A tryptophan on a loop between a helix and a strand is the landmark of this site on a starch synthase from Prevotellaceae. The target sequence may be just one domain of the enzyme, and its partner here is a 72-residue minibinder.

Target: MTTDENGEEYADNGERAIFFARGVLETVKKLRWIPDVIVCQGWMGAVIPFYIKTAYHEEPSFANTKVVTSIFAEQMKNGLDDNFKKCVEFREATSELLASYNDKFDFRELGKMAIDFSDGVIAAEADSNATLMEYAKTKGIPTLDYAGEDFTEAYKAFLEQIAGE

Starting design: QLSARDFPEVSLYRVDGDGKRLRVLDLRFRYDREERSFRVELVERVDDDDDDDEDRSVRRVRFRIPESDLDN

The two are predicted to dock like this:
Amino acid sequence: MTTDENGEEYADNGERAIFFARGVLETVKKLRWIPDVIVCQGWMGAVIPFYIKTAYHEEPSFANTKVVTSIFAEQMKNGLDDNFKKCVEFREATSELLASYNDKFDFRELGKMAIDFSDGVIAAEADSNATLMEYAKTKGIPTLDYAGEDFTEAYKAFLEQIAGE
Amino acid sequence: QLSARDFPEVSLYRVDGDGKRLRVLDLRFRYDREERSFRVELVERVDDDDDDDEDRSVRRVRFRIPESDLDN
Repeated sequence: MTTDENGEEYADNGERAIFFARGVLETVKKLRWIPDVIVCQGWMGAVIPFYIKTAYHEEPSFANTKVVTSIFAEQMKNGLDDNFKKCVEFREATSELLASYNDKFDFRELGKMAIDFSDGVIAAEADSNATLMEYAKTKGIPTLDYAGEDFTEAYKAFLEQIAGE
Repeated sequence: QLSARDFPEVSLYRVDGDGKRLRVLDLRFRYDREERSFRVELVERVDDDDDDDEDRSVRRVRFRIPESDLDN
């Protein structure tokens, strides 16, 4: 359910994630504040990295911006509708770019997509999804493991590293 | 599973000066069904070691993005 009735779409998490990504990125464009790094969180934020690197790639706000995905323990019980790849299409963000992923996206496929289009990955909590963190490490993407009580300095140092790459 | 009205925070970072300051802009989104718009709260701060007045390093702005701005 994309647009035209109730505004709340509990059963339509794929369209909510797409709508959220468009809202975030259009907001950043309006700010005229060009970030060095954007940090996105979880599966609900997973479309943001994909759009930054494709549909918004040529926008001045995003052309040189790095993307970091933060991974949580959170899981979906059920996957998204089978139409997610079609629904996510927007400008240069085409479903062909997602051909290597399962047609039915669950939280794991959303996490992999977010990681594949990110410049860095953070474990947000002690029990963050270990499979996704290992996926990021295997792909050679810079990662920050959960730093516990001292995460503030490690977090800042990591983001400064990503920004300078 | 997140509630339908709650979206995760998005954080924007910029390294200012000669790499000594990290500016942070936190974005919080809520969907307003009656207005058919996103309500956006933006919290801006400068994260450095030489903060003279913590109250001056934090700024909050609220605005709306109509759903129609997101249609294509």

Every structure and every effect on binding described here comes from computation, with nothing measured.

In the starting design, the binder's first strand pairs with the target's strand through backbone hydrogen bonds to Asp36, Val37 and Val39. The binder's Leu12, Arg14 and Leu25 gather around the tryptophan, the target's Trp33, while other side chains cover the target helix running from Phe19 to Leu31. Each variant is made from the working design, the best so far, and compared with it. Changes always refer to binder residues.

Leu70Glu is predicted to weaken binding greatly. From its loop, the leucine lies against the target's Phe19, Arg22, Gly23 and Glu26, with a backbone hydrogen bond to Arg22. Glutamate only grazes Arg22, the binder shifts, and its Asp69 loses a salt bridge to the target's Lys30. Despite the nearby arginine, this stretch of helix seems to prefer a nonpolar partner. The starting design stays.

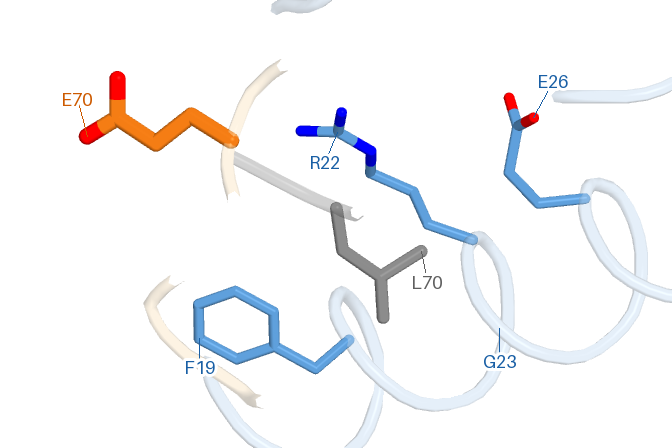
Leu70Glu beside the target's Phe19, Arg22, Gly23 and Glu26, with the old side chain in gray, the new one in orange and target residues in blue. In every panel, a dashed line is a polar contact in that particular model; some don't hold up in repeat predictions, and the text doesn't count them.

With Asp47Arg, predicted affinity is much higher. The aspartate, on the third strand, only brushes the target's Lys156, and the arginine has no lasting contact at all. Elsewhere, the binder's Val10, Leu12 and Arg23 pick up the target's Ile38, Pro35 and Trp33 respectively, while some packing on the helix is lost. Local contacts do not explain the gain, though easing the negative charge of this very acidic part of the binder may contribute. This becomes the working design.

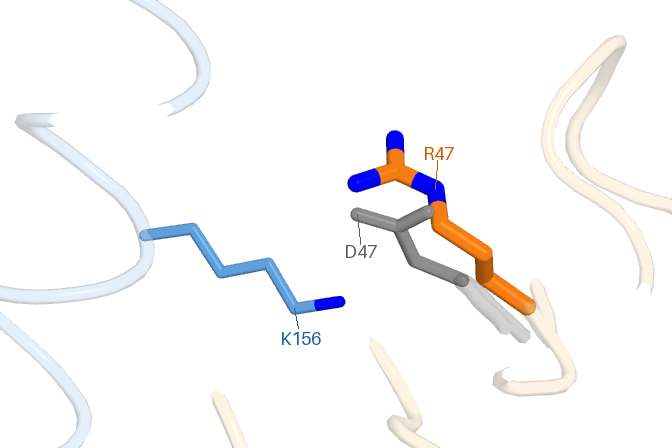
Asp47Arg and the target's Lys156.

Val15His/Phe63His/Leu70Tyr comes out behind in the prediction. His15 preserves the backbone hydrogen bond to the target's Asp36, and His63, on the fourth strand, keeps the target's Thr27 and adds Lys30. Tyr70, however, holds none of the leucine's contacts. That makes it the likeliest cause, although the three changes are not separated. None is kept.

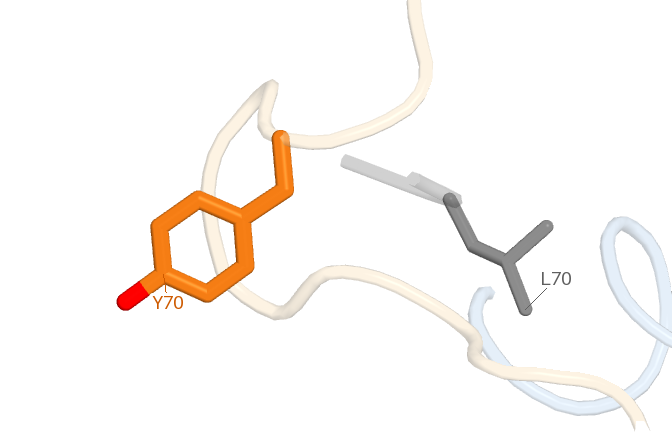
Leu70Tyr, with the old binder laid onto the new pose and no target residue near enough to draw.

Pro8Phe is expected to hurt considerably. The proline, on the first strand, rests on the target's Phe20, Gln41 and Met44. Phenylalanine retains Phe20 and Met44 and reaches the target's Met1 and Thr2, while the binder's neighbouring Phe7 comes away from Arg16, Phe20 and Met44. The large ring may fit this corner poorly, and it is dropped.

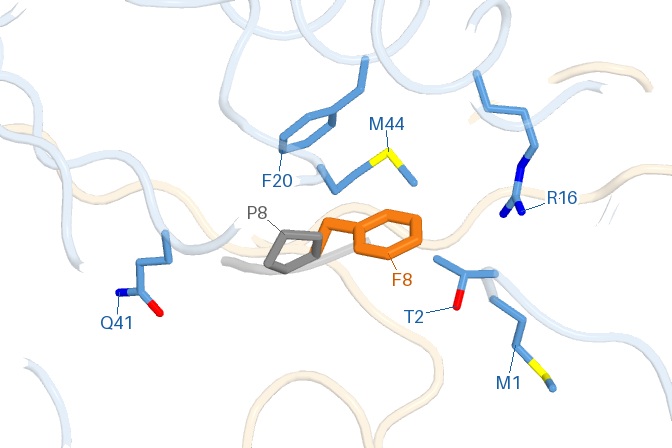
Pro8Phe among the target's Met1, Thr2, Arg16, Phe20, Gln41 and Met44.

Pro8Asp/Val15Ile/Glu67Met is predicted to improve binding. Asp8 still lies on the target's Phe20 and Met44 and adds a salt bridge to Arg16. Ile15 keeps the backbone bond to the target's Asp36 and touches Glu160, while Met67, in a loop, meets Phe19 as the glutamate did. The binder's Leu2 now settles on the target's Gln41 and Phe72, and its Arg5 hydrogen-bonds to Gln41.

The binder's Phe7 loses its contacts here too, so that loss alone probably does not account for the Pro8Phe result. The salt bridge is a plausible source of the gain, but it is not tested alone. All three changes join Asp47Arg in the working design.

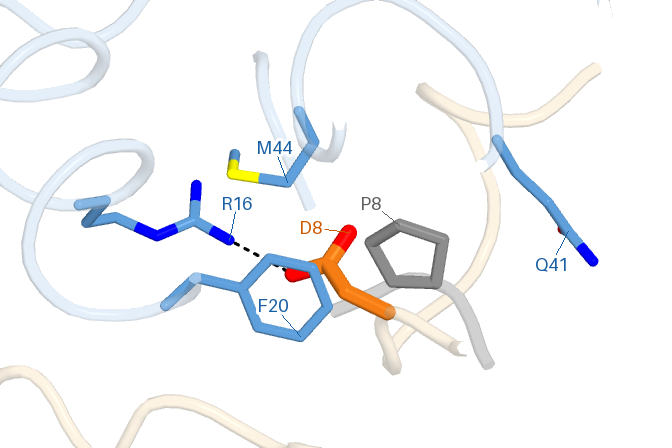
Pro8Asp with the target's Arg16, Phe20, Gln41 and Met44.

For Val10Thr/Ser11Thr/Phe29Trp, predicted affinity is far lower. Val10, on the first strand, sits among the target's Phe20, Val24 and Ile38, which threonine only skims. Thr11 maintains the backbone pairing with the target's Val39. On the second strand, Trp29 keeps Phe20 but gives up the phenylalanine's contacts with Gly23 and Val24. The binder's Leu2 and Arg5 also let go. Looser nonpolar packing is the likely problem, and the set is discarded.

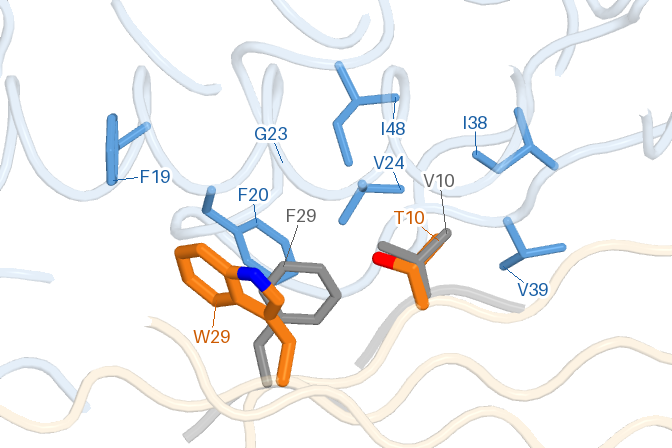
Val10Thr and Phe29Trp near the target's Phe19, Phe20, Gly23, Val24 and Ile38.

Val10Thr alone is predicted to impair binding severely. Of the valine's target partners, threonine keeps only Val24, and the binder's Leu2 and Arg5 again lose their hold. The two side chains are nearly the same shape, so the cost probably comes from putting a hydroxyl in a hydrophobic cluster, where it cannot replace its hydrogen bonds to water. Valine stays.

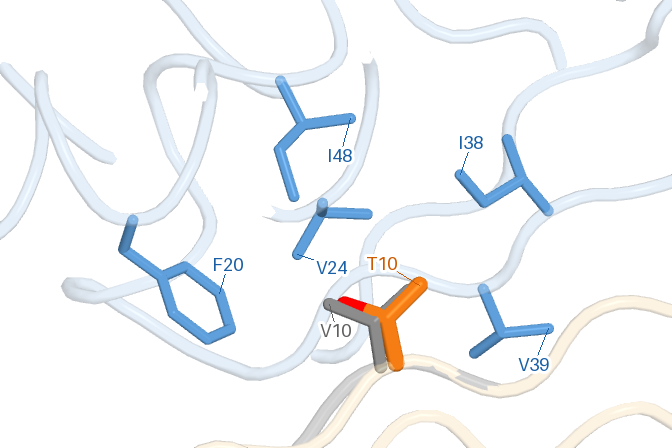
Val10Thr with the target's Phe20, Val24, Ile38, Val39 and Ile48.

Leu22Met/Asp49Glu/Met67Arg leaves predicted affinity about where it was. Met22, on the second strand, lies on the target's Lys156 and Glu160, where leucine only grazed Lys156. Glu49, in a loop, brushes that lysine, and Arg67 takes over the contact with the target's Phe19. The binder's Tyr13 gains a hydrogen bond to the target's Tyr155, but its Arg36 loses a salt bridge to Glu15. These positions may be tolerant, or the effects may cancel. The working design is unchanged.

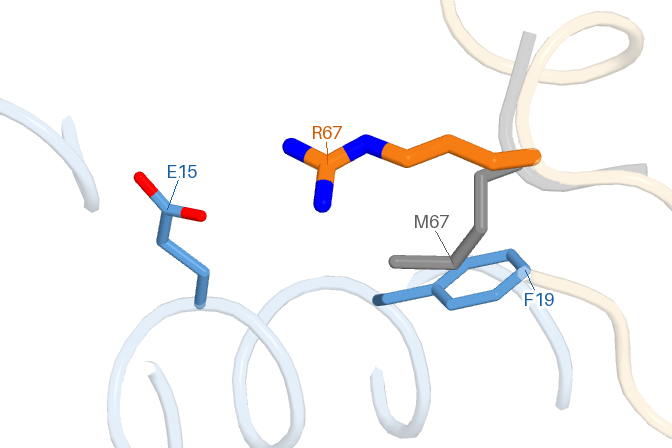
Met67Arg beside the target's Glu15 and Phe19.

Ser11Thr/Leu12Ala/Phe29Trp is predicted to weaken binding. Leu12, on the first strand, fills the space between the target's Val28, Trp33, Pro35 and Ile38, whereas alanine reaches only Trp33 and Pro35. Thr11 and Trp29 keep their predecessors' contacts, but the binder's Val10 slips off the target's Ile38, and its Leu27 off Val24 and Thr27. An underfilled pocket could contribute, though the blame cannot be assigned to one change. The variant is set aside.

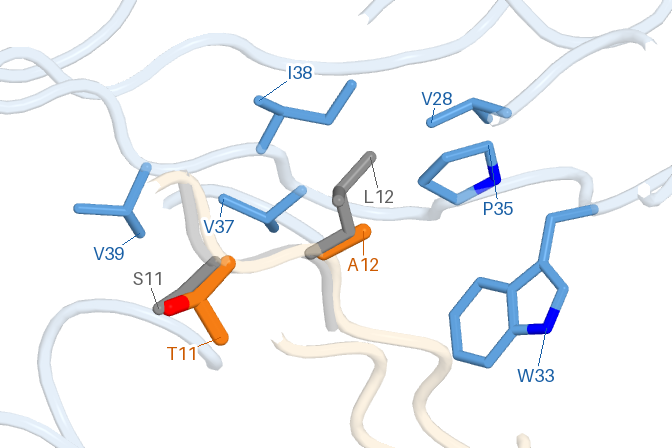
Leu12Ala and Ser11Thr with the target's Val28, Trp33, Pro35, Ile38 and Val39.

Ser11Thr/Leu27Gln/Phe29Trp comes out far behind in the prediction. No reliable binding arrangement emerges, so the new contacts cannot be read. In the working design, Leu27 on the second strand covers the target's Val24 and Thr27. The other two changes have already appeared together in variants that dock, which casts suspicion on the polar glutamine. Nothing is carried forward.

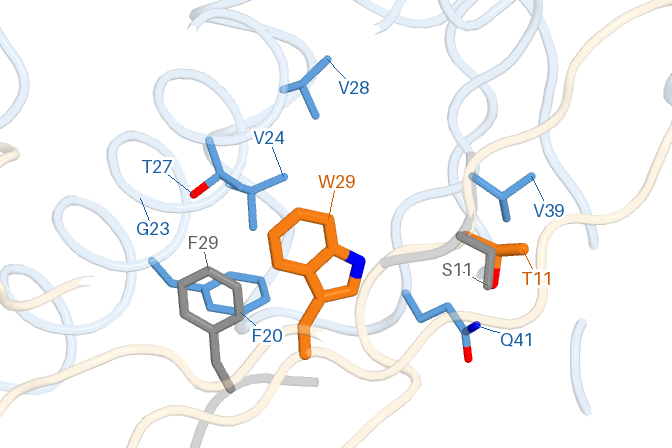
Phe29Trp and Ser11Thr near the target's Phe20, Gly23, Val24, Thr27 and Val39.

Leu12Trp/Tyr13Glu/Asn72Trp is expected to hurt badly. The binder takes a different position, and none of the new residues stays in touch with the target. Gone are Leu12's pocket, Asn72's contact with the target's Phe90, and Tyr13's backbone pairing with Asp36 and Val37 and packing on Val39 and Leu159. Added bulk at 12 and a charge at 13 could each upset the paired strand. The changes are dropped.

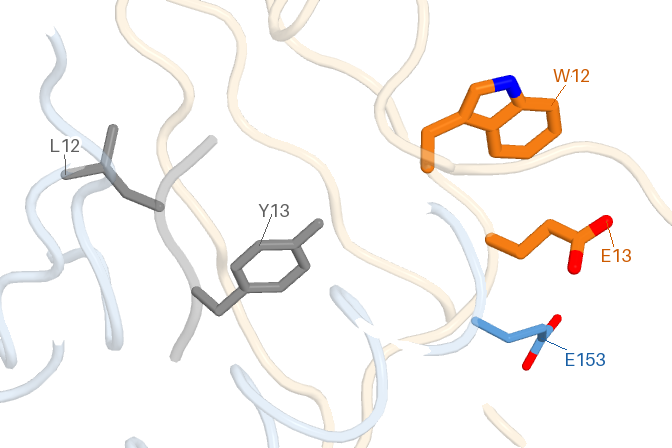
Leu12Trp and Tyr13Glu with the target's Glu153, the old binder laid onto the new pose.

With Leu27Gln on its own, predicted affinity is much lower. Again the complex cannot be modelled with confidence, so this change suffices to reproduce the earlier result. Glutamine presumably makes a poor cover for the target's Val24 and the methyl group of Thr27, since its amide needs hydrogen-bond partners. Leucine is retained.

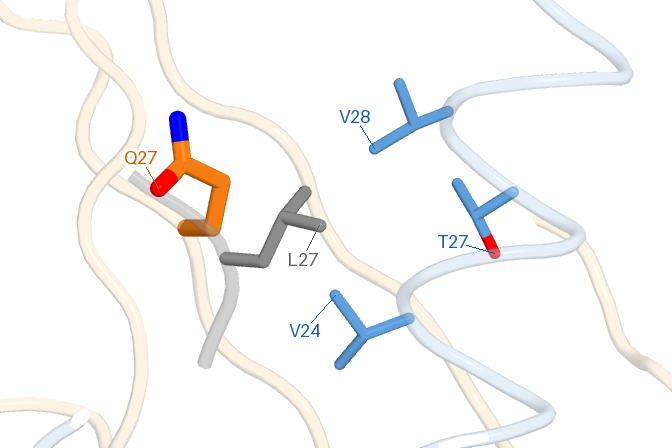
Leu27Gln by the target's Val24, Thr27 and Val28.

Leu12Arg/Leu42Arg/Ile65Ser is predicted to impair binding heavily. There is no dependable model of this complex either. The variant puts charges where Leu12 fills the pocket beside the target's Trp33 and where Leu42, on the third strand, meets the target's Leu31. Ile65, on the fourth strand, had only a glancing contact with the helix. Burying arginine is probably costly, but no single change is isolated, and none is kept.

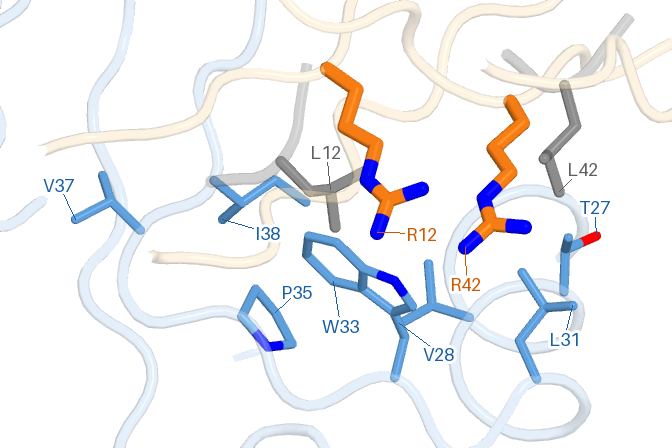
Leu12Arg and Leu42Arg laid onto the earlier design's pose, with the target's Val28, Leu31, Trp33, Pro35 and Ile38.

Gln1Ser makes no real difference to predicted binding. The glutamine at the binder's N-terminus has no consistent contact, and serine just grazes the target's Glu125, as might be expected at the fringe of an interface. The working design keeps glutamine.

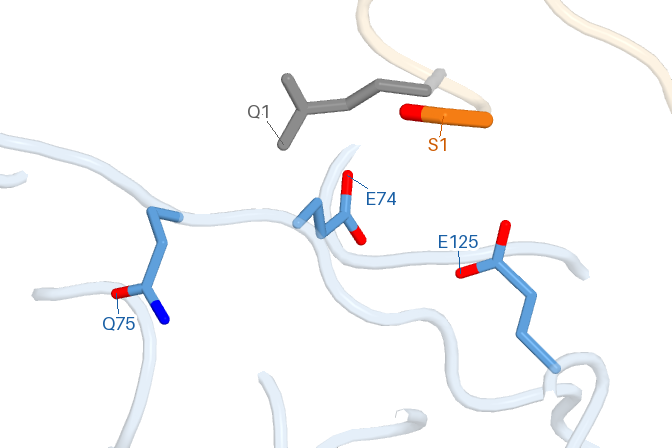
Gln1Ser near the target's Glu74, Gln75 and Glu125.

Phe29Trp by itself is predicted to weaken binding sharply. Tryptophan touches the same target residues as phenylalanine, Phe20, Gly23 and Val24, yet the binder's Leu2 and Arg5 lose their contacts at Gln41 and Phe72. The larger ring may alter how the binder sits on the helix. Every variant containing it falls behind, though less so with Ser11Thr/Leu12Ala, so the effects are not simply additive. Phenylalanine stays.

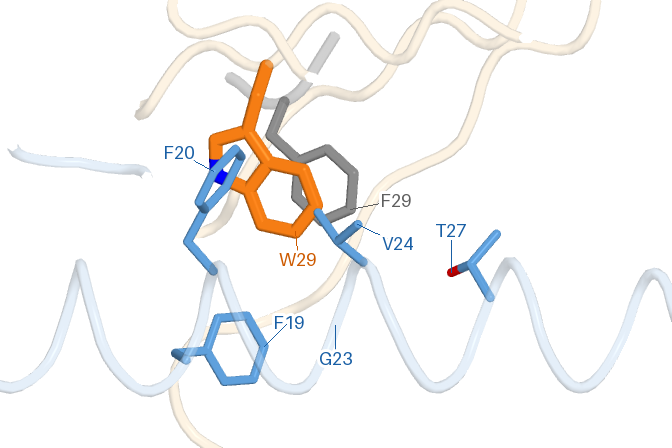
Phe29Trp against the target's Phe19, Phe20, Gly23, Val24 and Thr27.

Ile15Val comes out roughly level in the prediction. Returning to valine removes the contact with the target's Glu160 but preserves the backbone hydrogen bond to Asp36. This suggests that Val15Ile contributes little to the gain from Pro8Asp/Val15Ile/Glu67Met. Isoleucine remains in the working design.

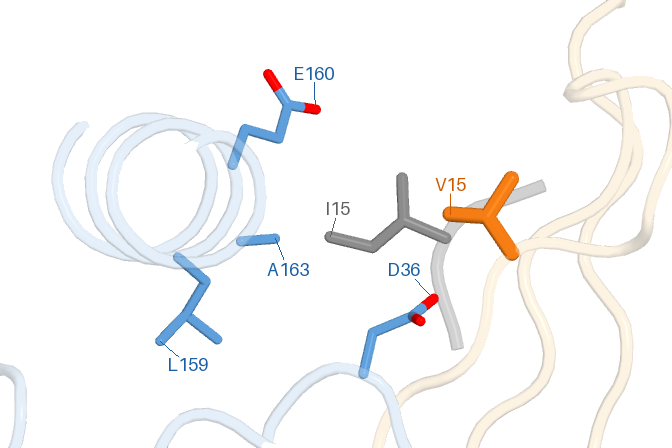
Ile15Val with the target's Asp36, Leu159, Glu160 and Ala163.

Leu70Arg is expected to hurt a great deal. Arginine abandons the leucine's packing on the target's Phe19, Arg22 and Gly23, along with the backbone hydrogen bond, and the binder's Leu2 and Arg5 detach too. Repulsion from Arg22 may play a part, but variants with glutamate and tyrosine also fall behind, so leucine's compact, nonpolar shape is the better explanation. The change is not kept.

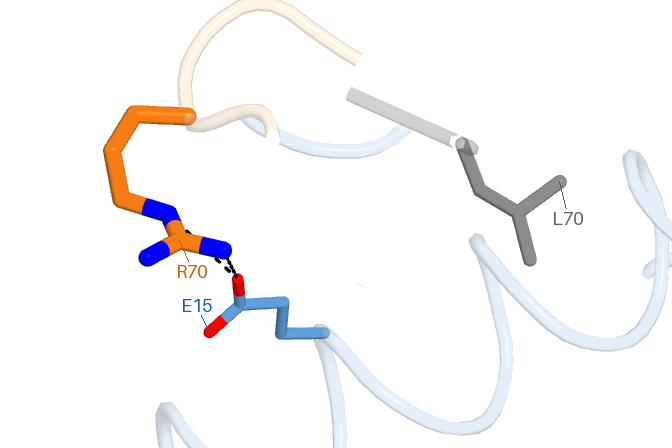
Leu70Arg and the target's Glu15, with the old binder laid onto the new pose.

For Leu2Tyr/Arg33Tyr/Phe63Ser, predicted affinity is far lower. Tyr2 fails to keep the leucine's hold on the target's Gln41 and Phe72. In another loop, Tyr33 stays on the target's Tyr10 and replaces a like-charge approach to Arg16 with a hydrogen bond, but forfeits a salt bridge to Asp12. Ser63 loses a faint contact with the target's Thr27. The binder's Arg5 hydrogen bond and Asp8 salt bridge also disappear. These losses may outweigh the relief near Arg16, and the set is discarded.

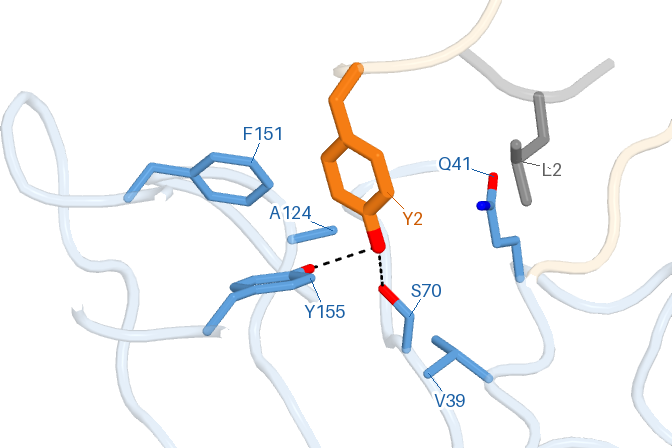
Leu2Tyr near the target's Val39, Gln41, Phe151 and Tyr155, with the old binder laid onto the new pose.

The best design overall carries Pro8Asp/Val15Ile/Asp47Arg/Glu67Met. It is predicted to bind much more strongly than the starting design, and its interface is modelled with confidence.

Final design: QLSARDFDEVSLYRIDGDGKRLRVLDLRFRYDREERSFRVELVERVRDDDDDDEDRSVRRVRFRIPMSDLDN

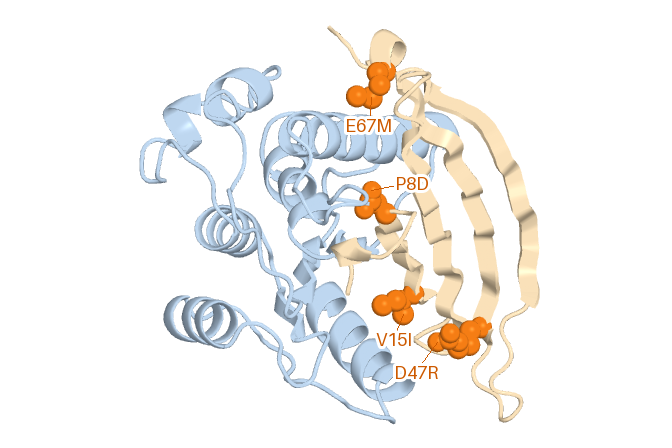
The whole final complex, with the target in pale blue, the binder in pale orange and the side chains that differ from the start as orange spheres.

The predictions favor a binder that pairs its first strand with the target's Asp36 to Val39 and covers the adjacent helix with closely fitting nonpolar side chains. Single changes make the strongest case for Val10 among the target's Phe20, Val24 and Ile38, Leu27 on Val24 and Thr27, Phe29 over Gly23, and Leu70 against Phe19 and Arg22. Combined changes also point to keeping the binder's Leu12 in the pocket beside the target's Trp33, and its Tyr13 on Val39 and Leu159.

Around this core, the favored design has Asp8 paired with the target's Arg16, Leu2 and Arg5 at the target's Gln41, and arginine in place of aspartate at binder position 47, for reasons the contacts leave open. Binder position 1 accepts glutamine or serine, position 15 valine or isoleucine, and position 67 appears flexible. The predictions argue against polar side chains at binder positions 10 and 27, either charge at 70, and larger rings at 8 or 29, even when the original contacts seem largely preserved.